# Tuning a minibinder against a GNAT-domain protein

The surface this binder covers combines β-strands, a neighbouring helix and nearby loops, with hydrophobic side chains lying among polar and charged ones. It belongs to an acetyltransferase (GNAT) domain-containing protein from Desulfovibrio litoralis.

Target sequence: MVILLIFSLAGKTKLSWNVAPTARGQGVAKKMLRAILPLLSGLIKAEIKKDNIASIKVAEATGMTLKTEQNGILFYELTKQ

Starting binder, 94 residues: DDNYTIEKRVKRAGNLRMVEVKLRMPKGEATLITIPAPEEDEEGEEISEDDIDFSFKNGKYRLRFRDYNKGGKIVEFEADSLEELYDKAKDYLQ

Computed backbone of the complex, before any changes:
């Protein structure tokens, strides 16, 4: 099971997702984000734990860019027009 | 009470099924989407509108959903702001 949380307020959107260990679904989560991201607009952010390699790969494969790292958390962004 | 509306919809994009919950308020819109992905069990799980609730009541935001990754247990989060609610849910998911 993949869970995606999309929270939007005031033109800011934050994403968080979880992929079951048995699903290890770089393909599934990637497909999900590729289907959803075109429907979003504005500044899209995601905060990903540094050791969550699967989620990092998904963010990068879907076009999100790493902007900063703080306290073991990677901050990814994507701006949609 | 506070002025808001809640809309739930089951939406599909190809093989993906989604429950979209929109909470609309004077200051903006908060949207929660949960998407079931096929597990290695493939077509065994279905997402229903009852698996997710998102509300604003008595000055507090509440998010409740069924976590199929942990045996279908119900989890709930409550917060005074949408940002805090997101942070709680994000910390649980990661």
């Amino acid at each position: 099971m993949v869970i995606l949380l999309i929270f939007s307020l005031a033109g800011k959107t934050k994403l968080s997702w979880n992929v079951a260990p048995t699903a290890r679904g770089q393909g599934v989560a990637k497909k999900m984000l590729r289907a959803i991201l075109p429907l979003l607009s504005g500044l899209i952010k995601a905060e990903i734990k540094k050791d969550n390699i699967a989620s990092i790969k998904v963010a990068e494969a879907t076009g999100m860019t790493l902007k900063t790292e703080q306290n073991g958390i990677l901050f990814y962004e994507l701006t949609k027009q | 009470d506070d002025n808001y509306t809640i809309e739930k919809r089951v939406k599909r994009a190809g093989n993906l099924r989604m429950v979209e919950v929109k909470l609309r308020m004077p200051k903006g819109e908060a949207t929660l989407i949960t998407i079931p992905a096929p597990e290695e069990d493939e077509e065994g799980e279905e997402i229903s509108e009852d698996d997710i609730d998102f509300s604003f009541k008595n000055g507090k935001y509440r998010l409740r959903f069924r976590d199929y990754n942990k045996g279908g247990k119900i989890v709930e989060f409550e917060a005074d702001s949408l940002e805090e609610l997101y942070d709680k849910a994000k910390d649980y998911l990661q």

All structures and binding effects here come from prediction, not laboratory measurement. Each design mutates the best binder so far, called the working design, and is compared with it.

## 1. Glu29Arg/Leu93Pro

The binder's loop residue Glu29 grazes target Ser8 and Leu9. Its helical Leu93 rests against target Ile3, Leu5 and Asn18. Is this pair likely to make the binder stickier?

Result: No, likely less sticky. No reliable pose emerges. Proline may disturb the helix, though either mutation could be responsible.

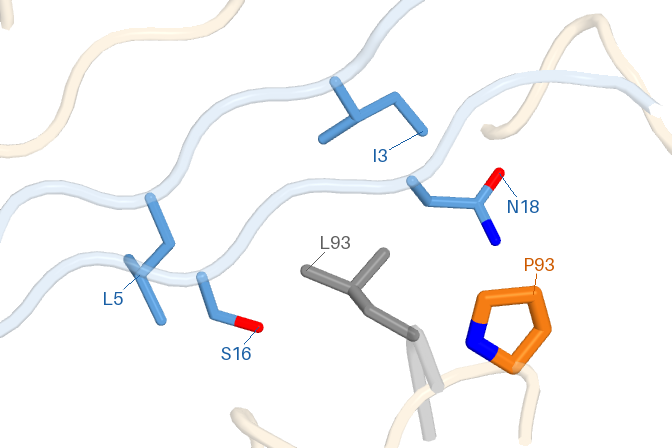
Leu93Pro overlaid on the earlier pose near Ile3, Leu5 and Asn18, with the old side chain gray, the new one orange and target residues blue. Each close-up shows one of several predicted models, with close polar atoms joined by dashes; the text follows the consensus of the predictions, so the two can differ.

## 2. Leu82Thr/Tyr86Arg

In the binder's helix, Leu82 touches target Phe7 and Leu9, while Tyr86 covers Phe7 and Lys14 through Ser16. Do these mutations damage the interface?

Result: Yes, binding likely suffers. The model cannot place the binder with confidence. Polar side chains probably make a poor cover for target Phe7.

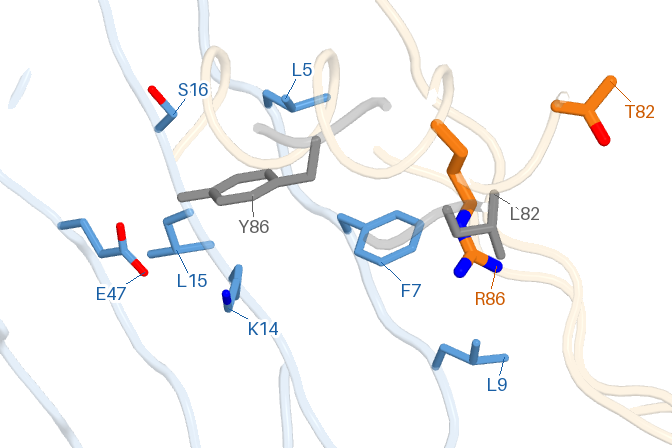
Leu82Thr/Tyr86Arg overlaid on the earlier pose near target Phe7, Leu9 and Lys14.

## 3. Glu39Gln/Glu40Leu/Leu93Phe

Binder Glu39, in a loop, brushes target Met1, and Glu40 has no stable partner. Leu93 meets target Ile3, Leu5 and Asn18. Does this set improve recognition?

Result: No, predicted recognition worsens. The pose is again uncertain, so contacts cannot separate the added bulk from the lost charges.

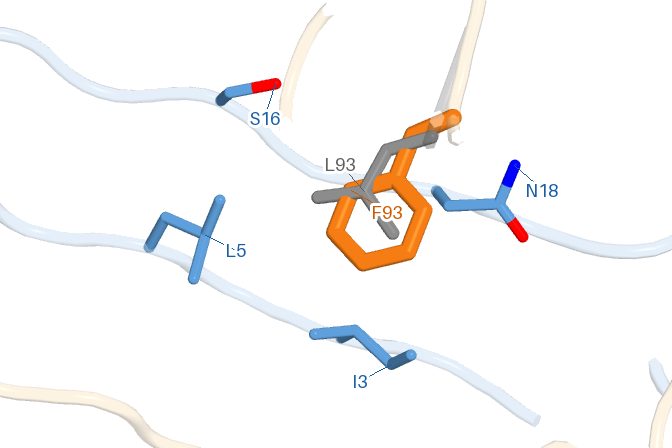
Leu93Phe beside target Ile3, Leu5 and Asn18.

## 4. Ala30Arg/Pro36Met/Tyr86Phe

On the binder's third strand, Ala30 touches target Phe7 and Pro36 touches Met1. Helical Tyr86 hydrogen-bonds to the backbone of target Leu15. Should this variant keep, gain or lose binding?

Result: It is expected to gain a great deal, and becomes the working design. The pose shifts, and binder residues 32, 34 and 36 form backbone hydrogen bonds with target Ser8, Ile6 and Leu4. Phe86 adds contact with target Leu5 and Ile6, while Arg30 only skims Leu9. Replacing proline supplies a backbone NH, which may help the strands pair, but no mutation is tested alone.

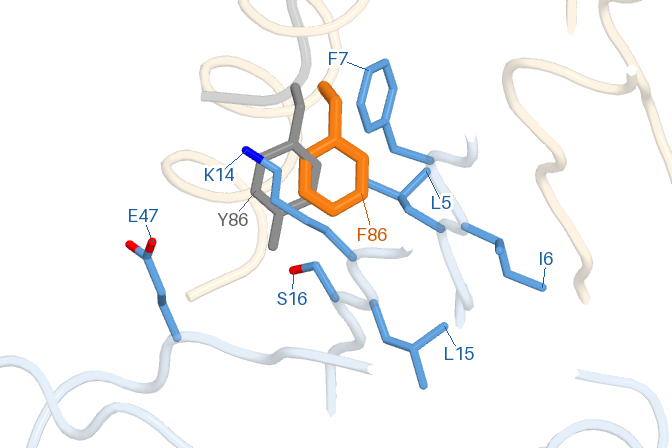
Tyr86Phe among target Leu5, Phe7, Lys14 and Leu15.

## 5. Thr34Met/Ile35Leu

In that strand, binder Thr34 pairs with the backbone of target Ile6, and Ile35 lies against Ile3 and Leu5. Do these mutations strengthen or weaken the complex?

Result: They are predicted to strengthen it, and both are carried forward. The pairing slides by one residue, so binder residues 31, 33 and 35 now bond to target Ser8, Ile6 and Leu4. Met34 takes over Ile3 and Leu5, while Leu35 nestles against target Leu4, Ile6 and Ile36. This register plausibly fits the hydrophobic side chains better on both faces of the sheet.

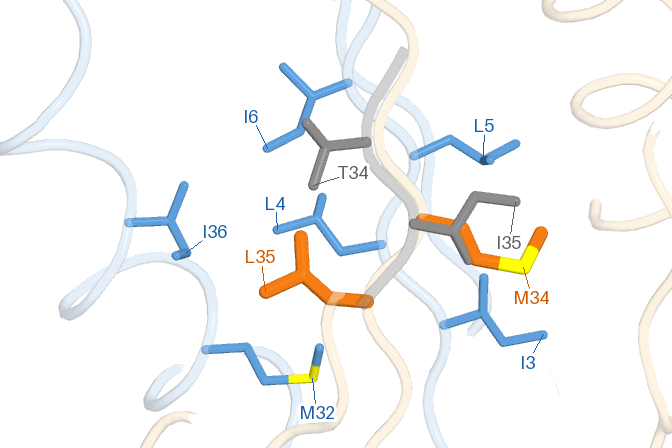
Thr34Met/Ile35Leu alongside target Ile3 through Ile6 and Ile36.

## 6. Leu32Thr

Binder Leu32, on the pairing strand, leans on target Phe7. Is threonine likely to make the binder stickier?

Result: No, likely far less sticky. Thr32 hardly reaches Phe7, and the flanking backbone bonds to target Ile6 and Ser8 disappear. Leucine's larger hydrophobic side chain seems to anchor this end of the strand.

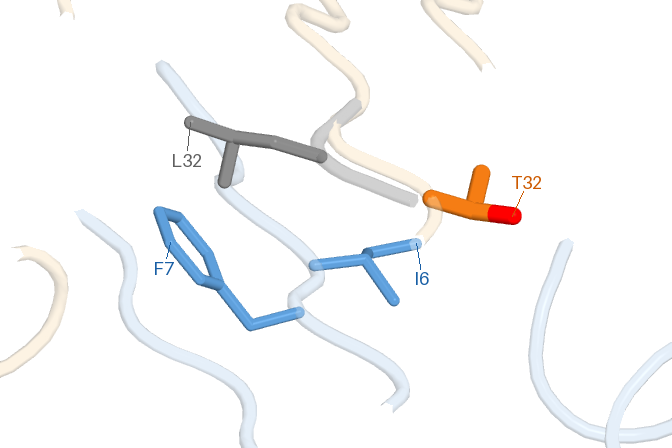
Leu32Thr beside target Ile6 and Phe7.

## 7. Glu40Lys/Arg66Asp

Binder Glu40 now lies against target Arg24, and Arg66, on the fifth strand, grazes Met1. Does reversing both charges harm the interface?

Result: Yes, binding likely suffers badly. Lys40 has no lasting contact, while Asp66 still skims Met1. Repulsion between lysine and target Arg24 is a plausible contributor.

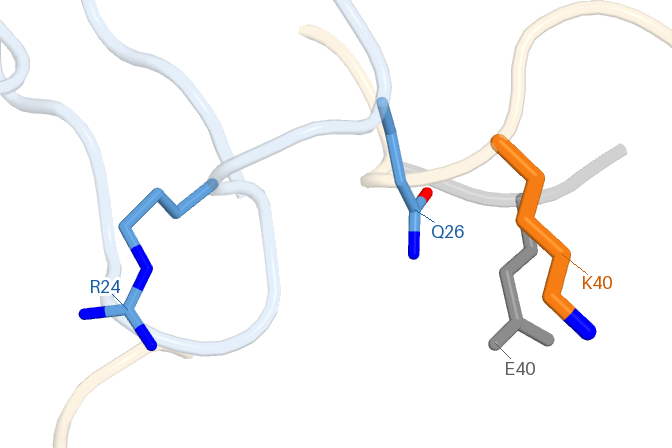
Glu40Lys near target Arg24 and Gln26.

## 8. Leu16Gln/Glu40Arg/Glu45Arg

Leu16, on the binder's second strand, contacts the target helix at Lys31 and Met32. Loop residues Glu40 and Glu45 meet target Arg24 and, faintly, Met1. Does this set improve recognition?

Result: No, predicted recognition worsens sharply. Gln16 only brushes the helix, and neither arginine finds a partner. Lost hydrophobic packing and added positive charge may both matter.

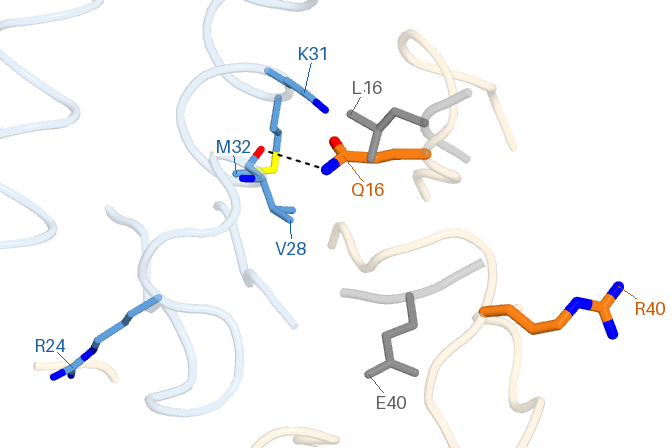
Leu16Gln/Glu40Arg near target Arg24, Lys31 and Met32.

## 9. Gly28Ser/Glu83Asp/Phe86Gln

Binder Gly28, in a loop, grazes target Leu9. Helical Glu83 touches target Phe7 and forms a salt bridge with Lys14, while Phe86 spans Leu5, Phe7 and Lys14 through Ser16. Should binding hold, rise or fall?

Result: It is expected to fall steeply. Ser28 and Asp83 make no stable contacts, and Gln86 keeps only Phe7. Losing the ring's broad coverage is a likely cost.

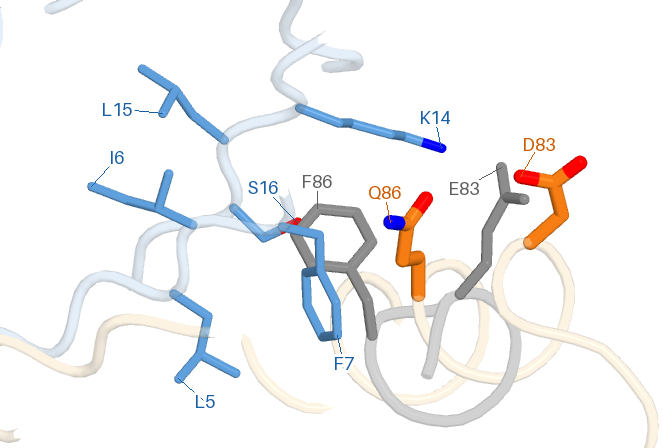
Glu83Asp/Phe86Gln facing target Leu5, Phe7 and Lys14.

## 10. Met34Ile/Met36Ile

These binder strand methionines share target Ile3, with Met34 also touching Leu5 and Met36 touching Met1. Do isoleucines strengthen or weaken the complex?

Result: They weaken the modelled complex greatly. Position 34 loses Ile3, while position 36 keeps its partners. Methionine's reach and flexibility may matter, but so small a contact change explains little.

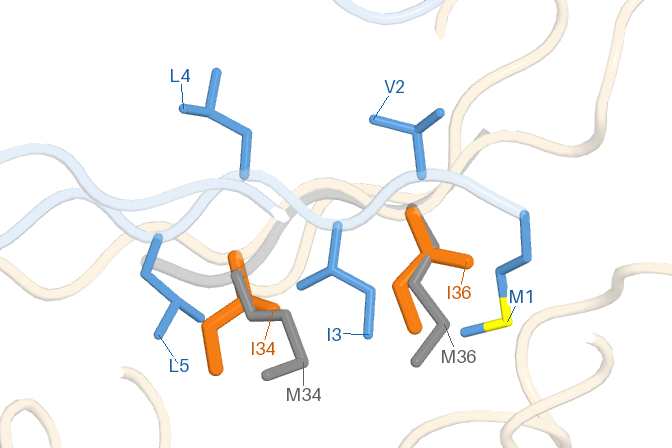
Met34Ile/Met36Ile along target Met1 through Leu5.

## 11. Asp67Glu/Glu83Asp/Gln94Pro

Binder Asp67 skims target Met1, Glu83 meets Phe7 and Lys14, and terminal Gln94 hydrogen-bonds to Lys49. Is this trio likely to make the binder stickier?

Result: No, likely much less sticky. Glu67 changes little, Asp83 keeps the salt bridge but loses Phe7, and Pro94 trades Lys49 for target Asn18. Binder Leu35 also loses its backbone bond to Leu4, suggesting a loosened interface.

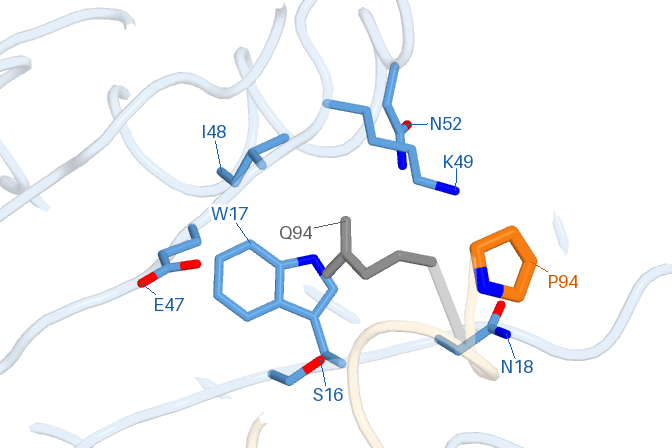
Gln94Pro near target Asn18, Glu47 and Lys49.

## 12. Glu29Arg/Glu39His/Glu83Ser

Binder Glu29 brushes target Ser8 through Ala10, Glu39 hydrogen-bonds to the Met1 backbone, and Glu83 contacts Phe7 and Lys14. Does replacing these glutamates damage the interface?

Result: Yes, binding likely suffers severely. Arg29 finds no partner, His39 moves to target Ala23 and Val28, and Ser83 scarcely reaches Phe7 or Lys14. The losses may add up.

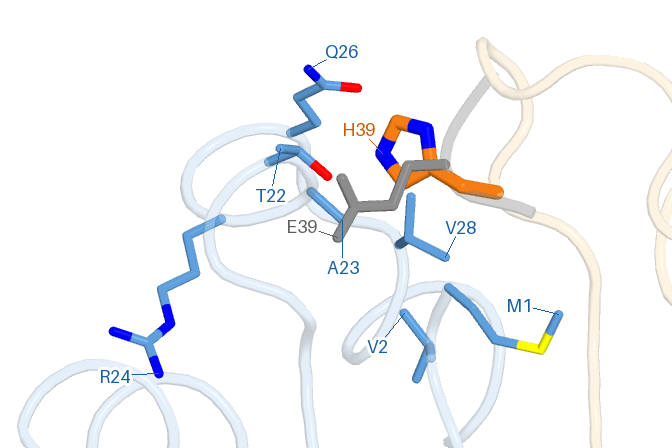
Glu39His near target Met1, Ala23 and Val28.

## 13. Lys11His/Leu32Gly/Leu35Arg

Lys11, on the binder's first strand, grazes target Leu39. Binder Leu32 covers target Phe7, and Leu35 sits against Leu4, Ile6 and Ile36. Does this set improve recognition?

Result: No, predicted recognition is far worse. His11 loses contact, and Gly32 and Arg35 only skim the target strand. Removing both leucines probably strips the pairing of its hydrophobic support.

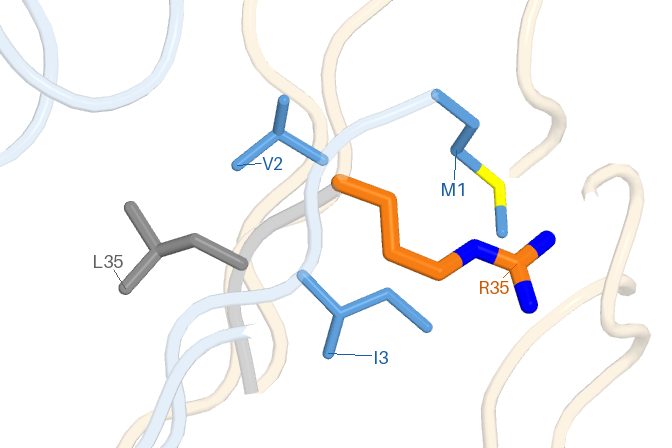
Leu35Arg near target Met1, Val2 and Ile3, with the old binder overlaid on the new pose.

## 14. Leu35Asp/Glu40Lys/Leu93Tyr

Binder Leu35 pairs with target Leu4, Glu40 touches Arg24, and Leu93 rests on Ile3, Leu5 and Asn18. Should this variant keep, gain or lose binding?

Result: It is expected to lose heavily, with no dependable pose. Burying aspartate among hydrophobic residues would be costly, but the other mutations are also suspects.

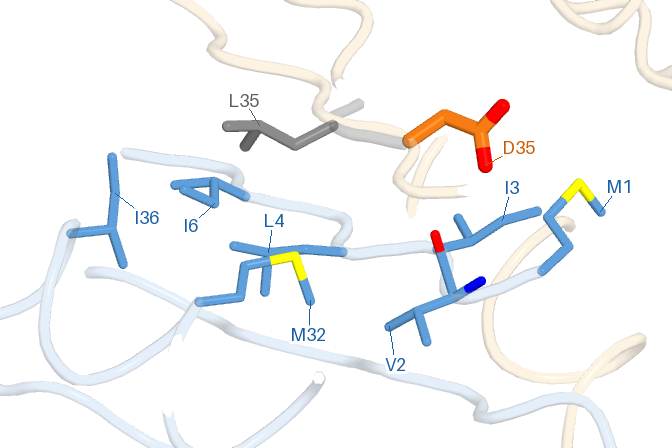
Leu35Asp beside target Leu4, Ile6 and Ile36.

## 15. Asn69Thr

Binder Asn69, in a loop, touches target Met1 and hydrogen-bonds to its backbone. Does threonine strengthen or weaken the complex?

Result: It weakens the predicted complex greatly. Thr69 touches target Val2, Ile3 and Ala20, but the bond to Met1 is gone, and binder Met36 loses Ile3. Asparagine's amide apparently helps pin the start of the target chain.

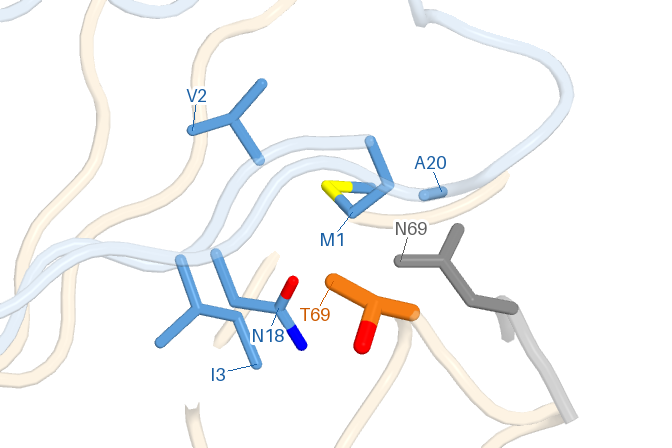
Asn69Thr near target Met1, Val2, Ile3 and Ala20.

## 16. Glu83Met

The binder's helical Glu83 lies on target Phe7 and forms a salt bridge with Lys14. Is methionine likely to make the binder stickier?

Result: Yes, likely stickier, and this becomes the working design. Met83 keeps Phe7 without the salt bridge, while binder Glu39 gains one with target Arg24. Covering Phe7 seems to matter more than charge here, consistent with the shorter aspartate and serine largely losing that contact.

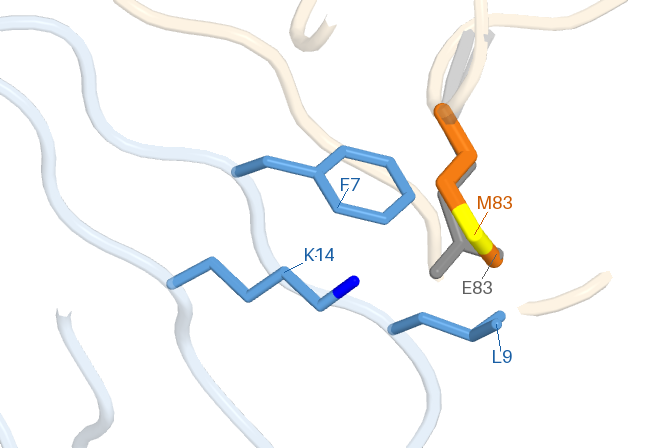
Glu83Met beside target Phe7, Leu9 and Lys14.

## 17. Arg30Leu/Leu35Glu

On the pairing strand, binder Arg30 touches target Leu9, and Leu35 contacts Leu4, Ile6 and Ile36. Do these mutations harm the interface?

Result: Yes, binding likely suffers. The pose shifts and the pairing slips by two residues. Leu30 lands on target Phe7, while Glu35 bonds to Val2 and forms a salt bridge with Arg24. These new contacts apparently cannot replace leucine's hydrophobic fit.

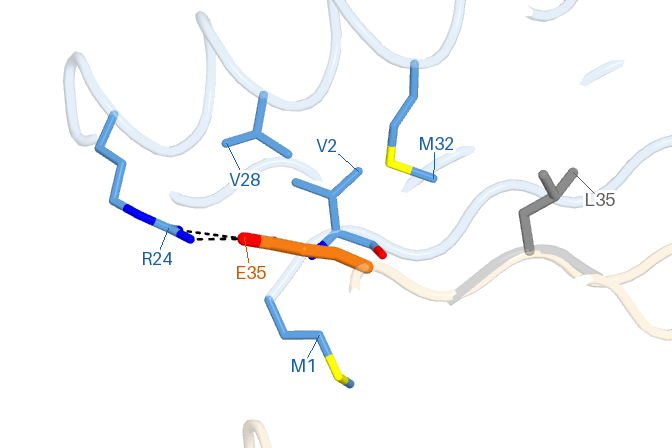
Leu35Glu near target Val2, Arg24 and Val28, with the old binder overlaid on the new pose.

## What this target wants

Design 16 is the best overall, carrying Ala30Arg/Thr34Met/Ile35Leu/Pro36Met/Glu83Met/Tyr86Phe. Its interface is confidently modelled, and it is predicted to bind far better than the start.

Final binder: DDNYTIEKRVKRAGNLRMVEVKLRMPKGERTLIMLMAPEEDEEGEEISEDDIDFSFKNGKYRLRFRDYNKGGKIVEFEADSLMELFDKAKDYLQ

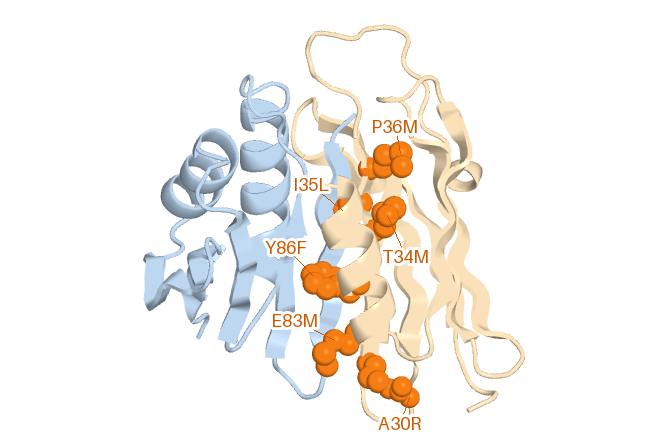
The final complex, with the target pale blue, the binder pale orange and side chains that differ from the start as orange spheres.

The predictions favor a binder strand that extends the target's sheet, with positions 31, 33, 35 and 37 bonding to the backbones of target Ser8, Ile6, Leu4 and Val2. Hydrophobic side chains support it: Leu32 on target Phe7, Met34 and Met36 around Ile3, and Leu35 and Leu16 toward the target helix.

From the binder's helix, they favor Leu82, Met83 and Phe86 around target Phe7, and Leu93 over Ile3 and Leu5. At the rim, they favor binder Asn69 bonding to target Met1, and an acidic loop, with Glu39 and Glu42 meeting target Arg24 and Glu40 meeting Lys31.

They disfavor small or polar replacements at binder position 32, threonine at 69, charge at 35, positive charge at 40, isoleucines at 34 and 36, polar residues at 86, and proline or aromatic rings at 93. Only the first two warnings have support from single mutations, so the rest are more tentative.